The target is a DUF2267 domain-containing protein.

Target sequence: MNYDTFVDRVAQRAAAPTERAAALTRAALETLAERLTGGEVLDLAAQLPKPLQQVLKPHPAMEAAERFGAAEFVARVAQRAGVDENVARDGVRAVFTTLREAISGGEFDDVVVQLPRDFRAVVEPVLAPGATRR

Starting minibinder: MTAAERIEAALREIDRSGKRGPYMYYKRRLERLLRRIRDSRMSQEEKDALRRKVEVRLEFLEENR

Predicted structure:
């Protein structure tokens, strides 16, 4: 998935203008790079387009990861993107939904394994109302 | 263990040790891992995925040299 397609899907899912969707995407990935170990950050970056790879900066101590939950994750995204937390939460969900499509299922599972259980509300896909698949 | 799992374990070991070695030591280990991937009996899809993981590490190493 290329950069433009990624941002357009985030914009659609977050019901946000393209510029805001790009800011939410950068903020979410920057925050994710703080929450994951450096090796996982680099594994994730290996499956993303170059502009998104550039925001995934692993901690210099590759085994280090900050230990924070979903509420703090959303708060950091809100601060970085300059939006309120409701907009940030919708943006975070849109980014995770788009990541699930952009990267392999195994790589997405590896990311989710490093996240505490309270992230379930933000890693569940954003679906259109009534759009159910069998 | 599968070949892919052994290569991923080697990559994690390189990640853990990279801070202790000079640039050329870490680079040579990553390049050796690329040759192991090339010479393995994995599918082309598995090889491509693991190669990208090693290549991103080489790019990160060069940017932080």
């Amino acid at each position: 998935m290329n950069y433009d397609t990624f941002v357009d899907r985030v914009a659609q899912r977050a019901a946000a203008p393209t510029e805001r969707a790009a800011a939410l995407t950068r903020a979410a990935l920057e925050t994710l790079a703080e929450r994951l170990t450096g090796g996982e950050v680099l594994d994730l970056a290996a499956q993303l387009p170059k502009p998104l790879q550039q925001v995934l900066k692993p901690h210099p101590a590759m085994e280090a990861a900050e230990r924070f939950g979903a509420a703090e994750f959303v708060a950091r995204v809100a601060q970085r993107a300059g939006v309120d937390e409701n907009v940030a939460r919708d943006g975070v969900r849109a980014v995770f939904t788009t990541l699930r499509e952009a990267i392999s299922g195994g790589e997405f599972d590896d990311v989710v394994v490093q996240l505490p259980r309270d992230f379930r509300a933000v890693v569940e896909p954003v679906l259109a109302p009534g759009a159910t698949r069998r | 263990m599968t070949a892919a799992e052994r290569i991923e374990a080697a990559l994690r070991e390189i990640d853990r040790s990279g801070k202790r070695g000079p640039y050329m030591y870490y680079k040579r280990r990553l390049e050796r891992l690329l040759r192991r991937i090339r010479d393995s009996r994995m599918s082309q899809e598995e090889k491509d995925a693991l190669r990208r993981k090693v290549e991103v590490r080489l790019e990160f190493l060069e940017e932080n040299r």

All structures and binding outcomes here come from computation, and none is measured.

## Trial 1

Asp15→Glu + Lys53→Phe changes the starting binder, the first reference. Asp15, in helix 1, grazes target Gly39, Met62 and Glu63; Lys53, in helix 3, rests against target Asp43 and forms a salt bridge with Glu107. The pair comes out behind in the prediction. No reliable complex emerges, and neither mutation can be blamed separately.

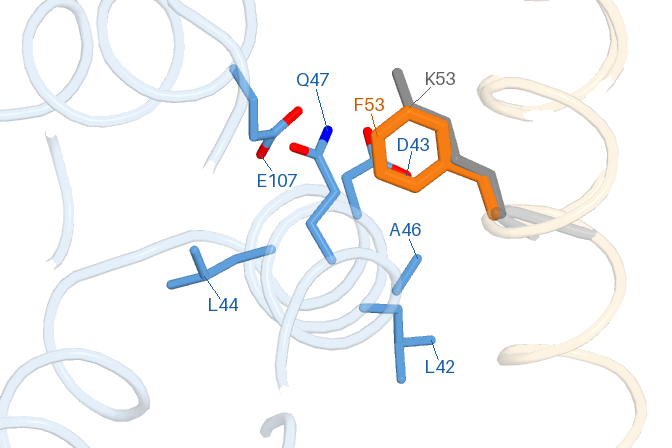
Lys53→Phe overlaid on the earlier pose near target Asp43 and Glu107, with the old side chain gray, the new orange and target residues blue. In every panel, a dashed line is a polar contact in that particular model; the discussion ignores those that don't recur across predictions.

## Trial 2

Lys19→Phe replaces a loop residue that pairs with target Glu63. The variant is predicted to bind far more tightly and becomes the reference. Phe19 lies against target Met62, while binder Asp15 and Arg52 settle onto target Gly39 and Ala46, respectively. Covering a nonpolar methionine with an aromatic ring probably offers more than the salt bridge does.

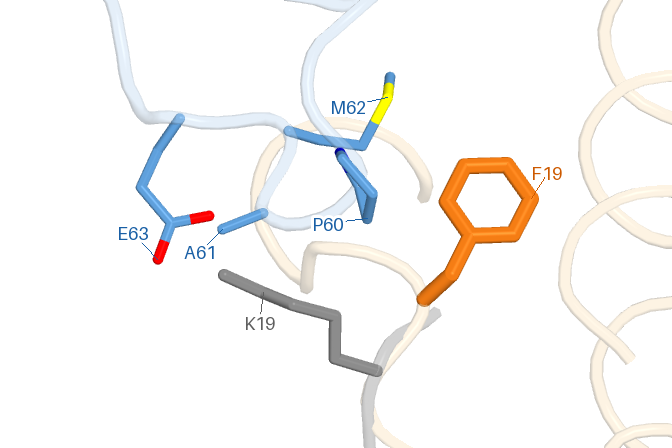
Lys19→Phe beside target Met62 and Glu63.

## Trial 3

Arg57→Lys alters a helix 3 residue that hydrogen-bonds to the target's Gly39 backbone, touches Leu42 and forms a salt bridge with Asp43. It falls far behind in the prediction, with no dependable pose. Lysine keeps the charge, so arginine's reach and branched hydrogen-bonding group likely matter.

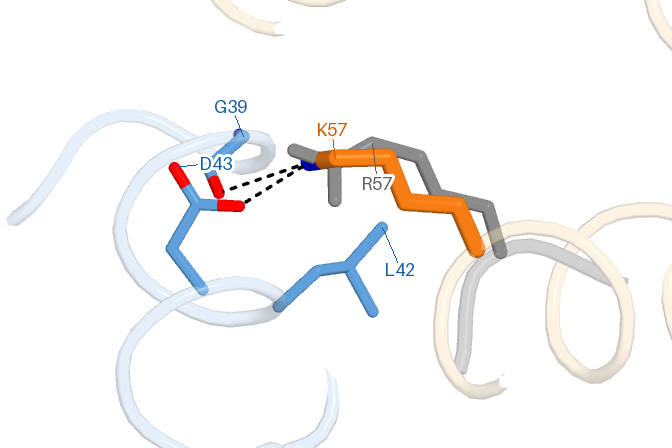
Arg57→Lys with target Gly39, Leu42 and Asp43.

## Trial 4

Val56→Ala trims a helix 3 side chain seated against target Leu42 and Ala46. This is predicted to be very harmful. The binder's placement becomes uncertain, perhaps because a lone methyl group cannot cover this nonpolar patch.

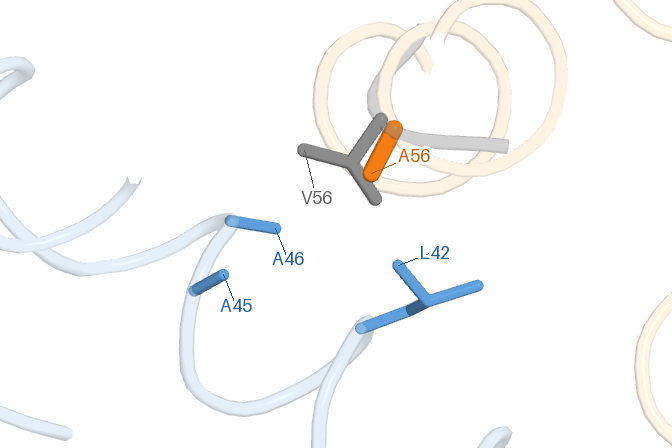
Val56→Ala near target Leu42, Ala45 and Ala46.

## Trial 5

Arg57→Met puts an uncharged chain where arginine meets target Gly39, Leu42 and Asp43. Much weaker binding is predicted, without a reliable pose. Methionine could still touch leucine, but supplies neither the hydrogen bond nor the salt bridge, a likely cause.

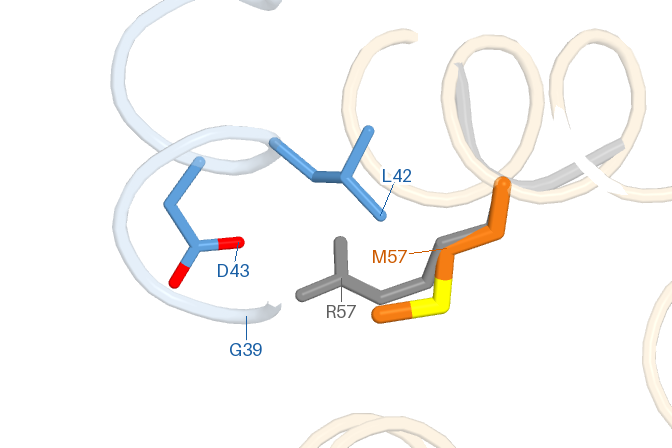
Arg57→Met overlaid on the earlier pose beside target Gly39, Leu42 and Asp43.

## Trial 6

Ala10→Leu + Val56→Ala combines a helix 1 site lacking steady target contact with the valine against target Leu42 and Ala46. The prediction puts the pair far behind, and docking is uncertain. Val56→Ala does the same alone, so Leu10 apparently provides no rescue.

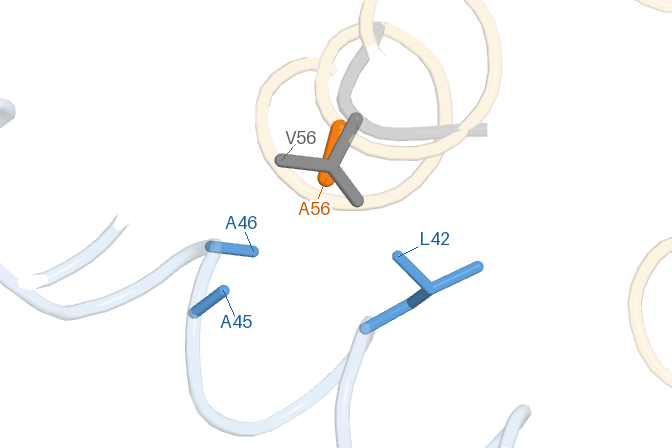
The Val56→Ala site with target Leu42, Ala45 and Ala46.

## Trial 7

Lys53→Asn shortens the residue that touches target Asp43 and pairs with Glu107. The variant is predicted to bind more weakly. Asn53 only brushes target Leu42, Asp43 and Ala46, and binder Arg52 loses its packing against Ala46. Lysine's long chain may help seat this stretch of helix.

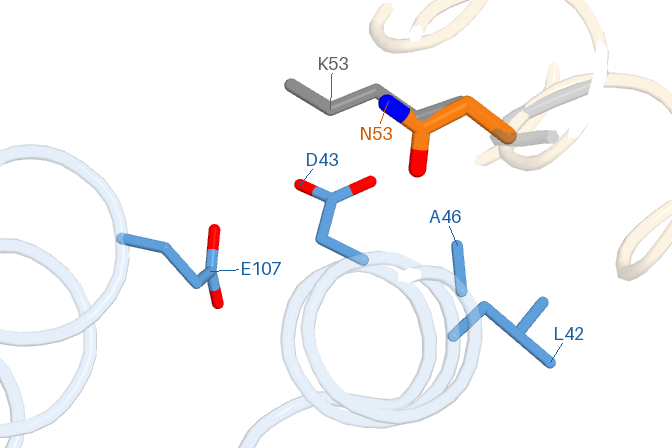
Lys53→Asn among target Leu42, Asp43, Ala46 and Glu107.

## Trial 8

Arg57→Glu reverses the charge of the residue contacting target Gly39, Leu42 and Asp43. The predicted harm is large, and no convincing complex forms. Glutamate probably repels Asp43 and cannot donate the hydrogen bond to Gly39.

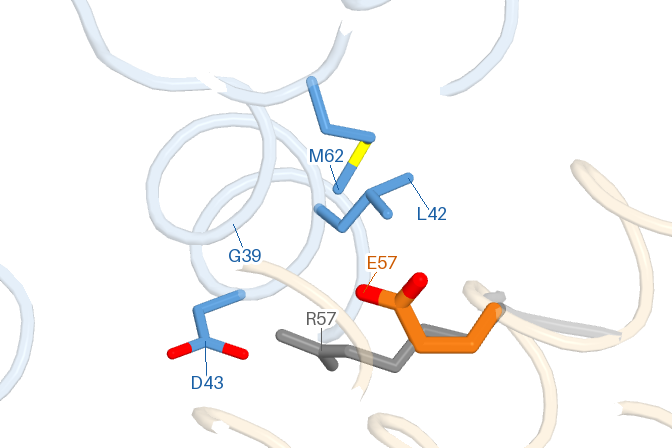
Arg57→Glu overlaid on the earlier pose near target Gly39, Leu42, Asp43 and Met62.

## Trial 9

Ala10→Glu adds a charge in helix 1, where alanine has no lasting target contact. It comes out ahead in the prediction and joins Phe19 in the reference. Glu10 makes no steady contact either, and binder Lys53 loses its salt bridge to target Glu107. The contacts do not explain the gain.

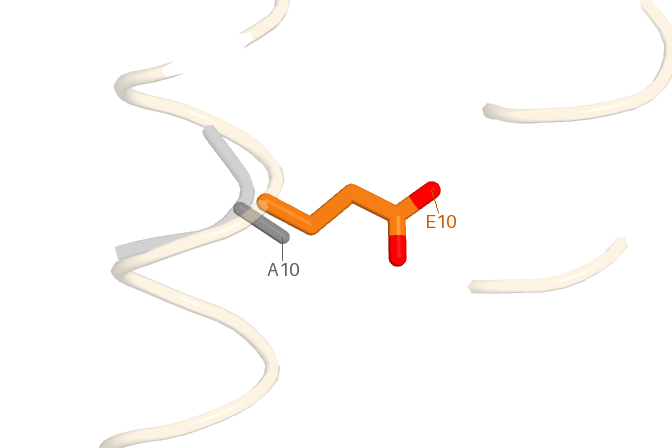
Ala10→Glu, with no target residue close enough to draw.

## Trial 10

Arg12→Glu + Arg57→Trp replaces arginines in helices 1 and 3 that both pair with target Asp43; Arg57 also contacts target Gly39 and Leu42. Predicted binding is far weaker, and the pose is unresolved. Losing positive charge around Asp43 is a plausible cause, though the mutations' effects cannot be separated.

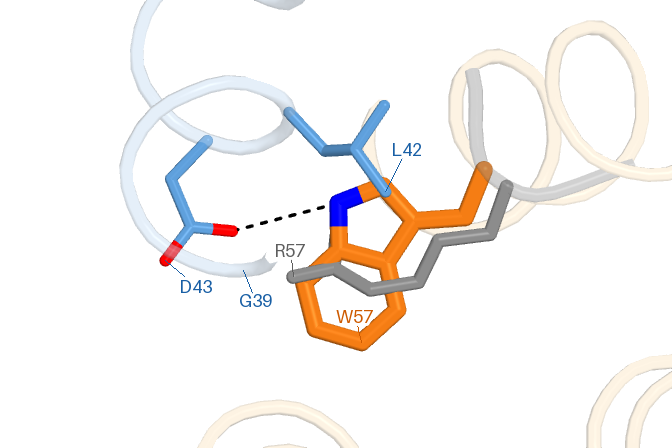
Arg57→Trp beside target Gly39, Leu42 and Asp43.

## Trial 11

Val56→Phe enlarges the side chain on target Leu42 and Ala46. It comes out far behind in the prediction. Phe56 keeps both contacts and adds target Ala45 and Gln53, while binder Lys53 gains a salt bridge to Asp43. However, binder Phe19 trades target Met62 for Leu42, binder Phe60 also leaves Met62, and binder Arg52 loses its hydrogen bond to the Ala46 backbone. The bulky ring seems to shift the surrounding interface.

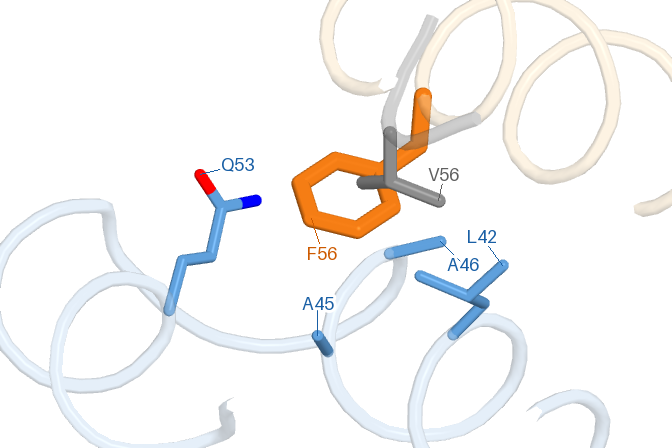
Val56→Phe among target Leu42, Ala45, Ala46 and Gln53.

## Trial 12

Asp15→Asn neutralizes the helix 1 residue lying against target Gly39 and Met62. The mutation is predicted to be very harmful. Asn15 retains only the Gly39 contact. Since the two side chains are similar in size, the carboxylate itself may matter.

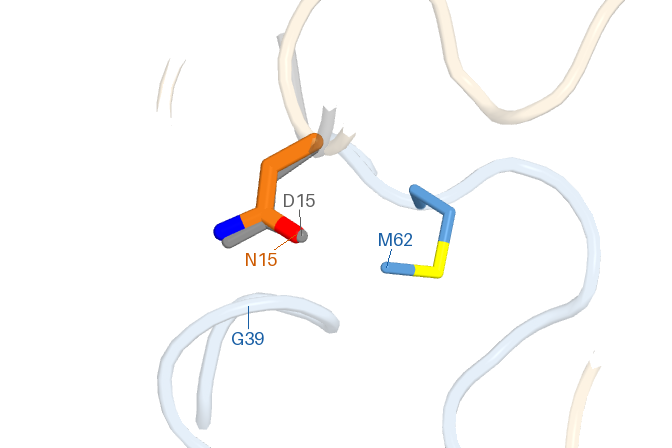
Asp15→Asn near target Gly39 and Met62.

## Trial 13

Lys53→Val puts a short, branched residue where lysine leans on target Asp43. Predicted binding weakens sharply. Val53 just skims target Asp43 and Ala46, and binder Arg52 again loses its packing against Ala46. This reference already lacks the bridge to target Glu107, suggesting that lysine's length matters.

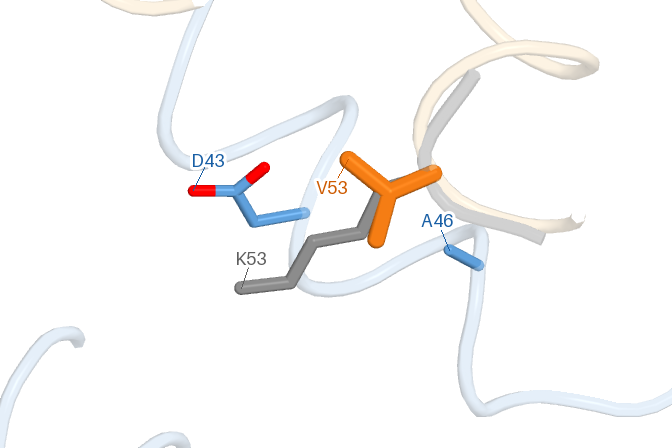
Lys53→Val beside target Asp43 and Ala46.

## Trial 14

Val56→Ala, now alongside binder Glu10, shrinks the residue touching target Leu42 and Ala46. It lands far behind in the prediction, again with no settled pose. The patch apparently still needs valine's bulk.

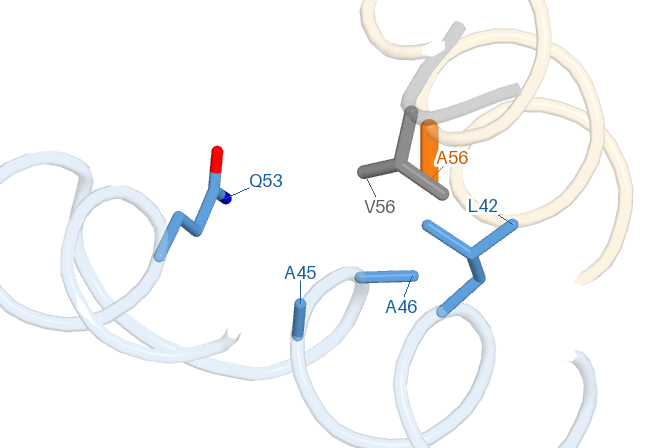
Val56→Ala with target Leu42, Ala45, Ala46 and Gln53.

## Trial 15

Asp15→Leu makes the residue against target Gly39 and Met62 nonpolar. The variant is predicted to bind much more weakly and cannot be placed reliably. Together with the asparagine result, this suggests a preference for a small acidic side chain, despite the neighboring methionine.

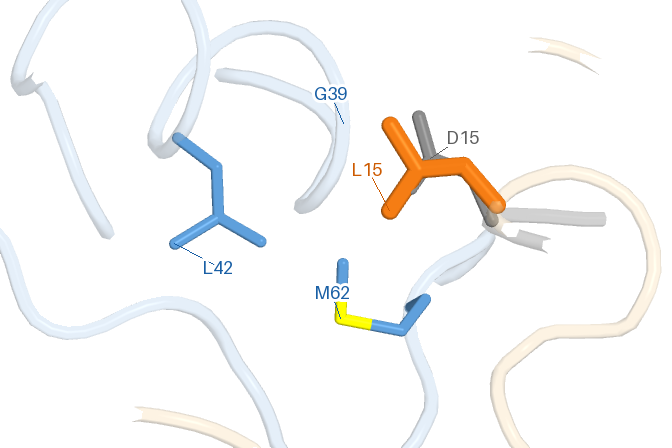
Asp15→Leu near target Gly39, Leu42 and Met62.

## Trial 16

Arg52→Trp + Val56→Tyr brings two aromatics into helix 3. Arg52 touches target Ala46 and hydrogen-bonds to its backbone; Val56 meets target Leu42 and Ala46. The pair is predicted to be very harmful, leaving the complex ill-defined. Crowding at position 56 would fit the phenylalanine result, but Trp52 may contribute.

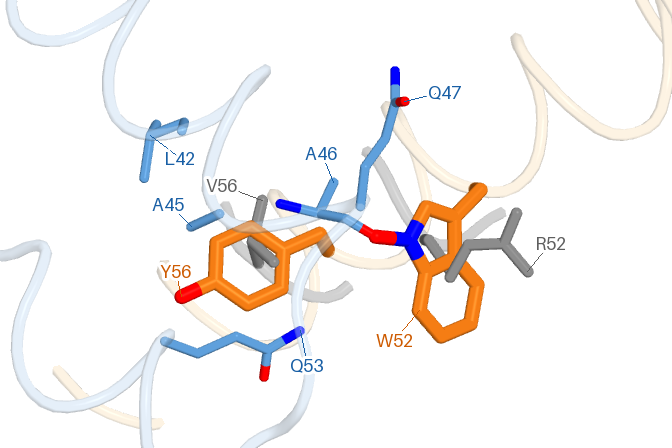
Arg52→Trp + Val56→Tyr around target Leu42, Ala45, Ala46, Gln47 and Gln53.

## Trial 17

Glu8→Asn + Arg52→Ala changes a helix 1 residue without steady target contact and the arginine that touches and hydrogen-bonds to target Ala46. Tighter binding is predicted, and both mutations enter the reference. Asn8 stays off the interface, while Ala52 still rests on Ala46. The hydrogen bond appears dispensable, but the contacts do not explain the gain, and neither mutation can be credited alone.

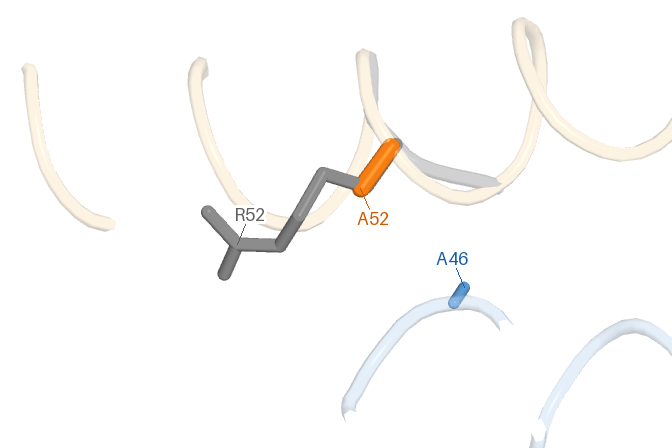
Arg52→Ala beside target Ala46.

## Trial 18

Glu59→Asp shortens the helix 3 acid paired with target Lys50. It is predicted to be harmless but no improvement, so the reference keeps Glu59. Asp59 preserves the salt bridge, probably because the flexible lysine accommodates either length.

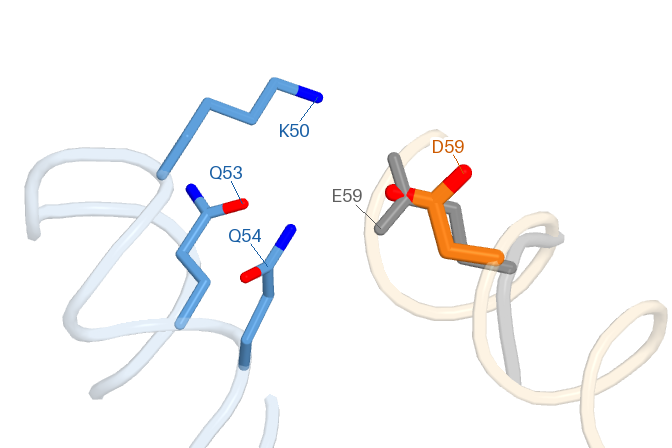
Glu59→Asp near target Lys50, Gln53 and Gln54.

## Final design

The best design carries Glu8→Asn + Ala10→Glu + Lys19→Phe + Arg52→Ala. It comes out far ahead of the start in the prediction, with a confidently modelled interface.

Final sequence: MTAAERINAELREIDRSGFRGPYMYYKRRLERLLRRIRDSRMSQEEKDALRAKVEVRLEFLEENR

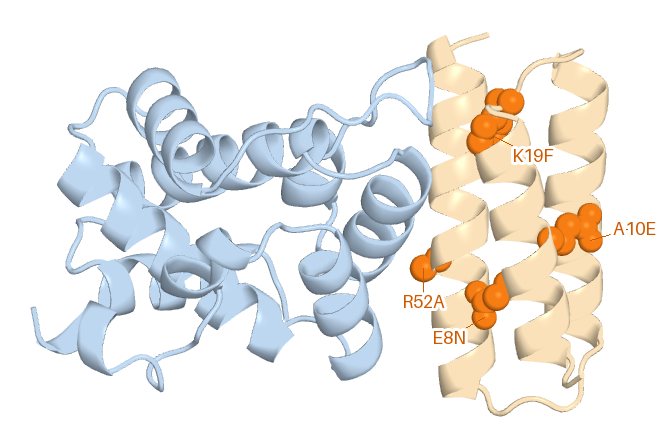
The final complex, with the target pale blue, the binder pale orange and side chains differing from the start as orange spheres.

## What the predictions favor

Binder helix 3 carries most of the interface. The predictions favor arginine at 57, engaging target Gly39, Leu42 and Asp43, over lysine, methionine or glutamate. At 56 they favor a medium-sized nonpolar valine against target Leu42 and Ala46, and at 53 a long lysine along target Asp43. Alanine suffices at 52, at least alongside Asn8, and either acid serves at 59 opposite target Lys50.

Two binder contacts remain untested: Phe60 sits against target Leu42, Pro58, Pro60 and Met62, and the binder's own Glu63 pairs with target Lys57.

Around target Met62, the predictions favor an aromatic phenylalanine at binder position 19 and aspartate at 15. Away from the interface, they prefer glutamate at 10 for reasons that remain unclear. They argue against replacing Arg57, shrinking Val56 or making it aromatic, shortening Lys53, and removing the charge of Asp15.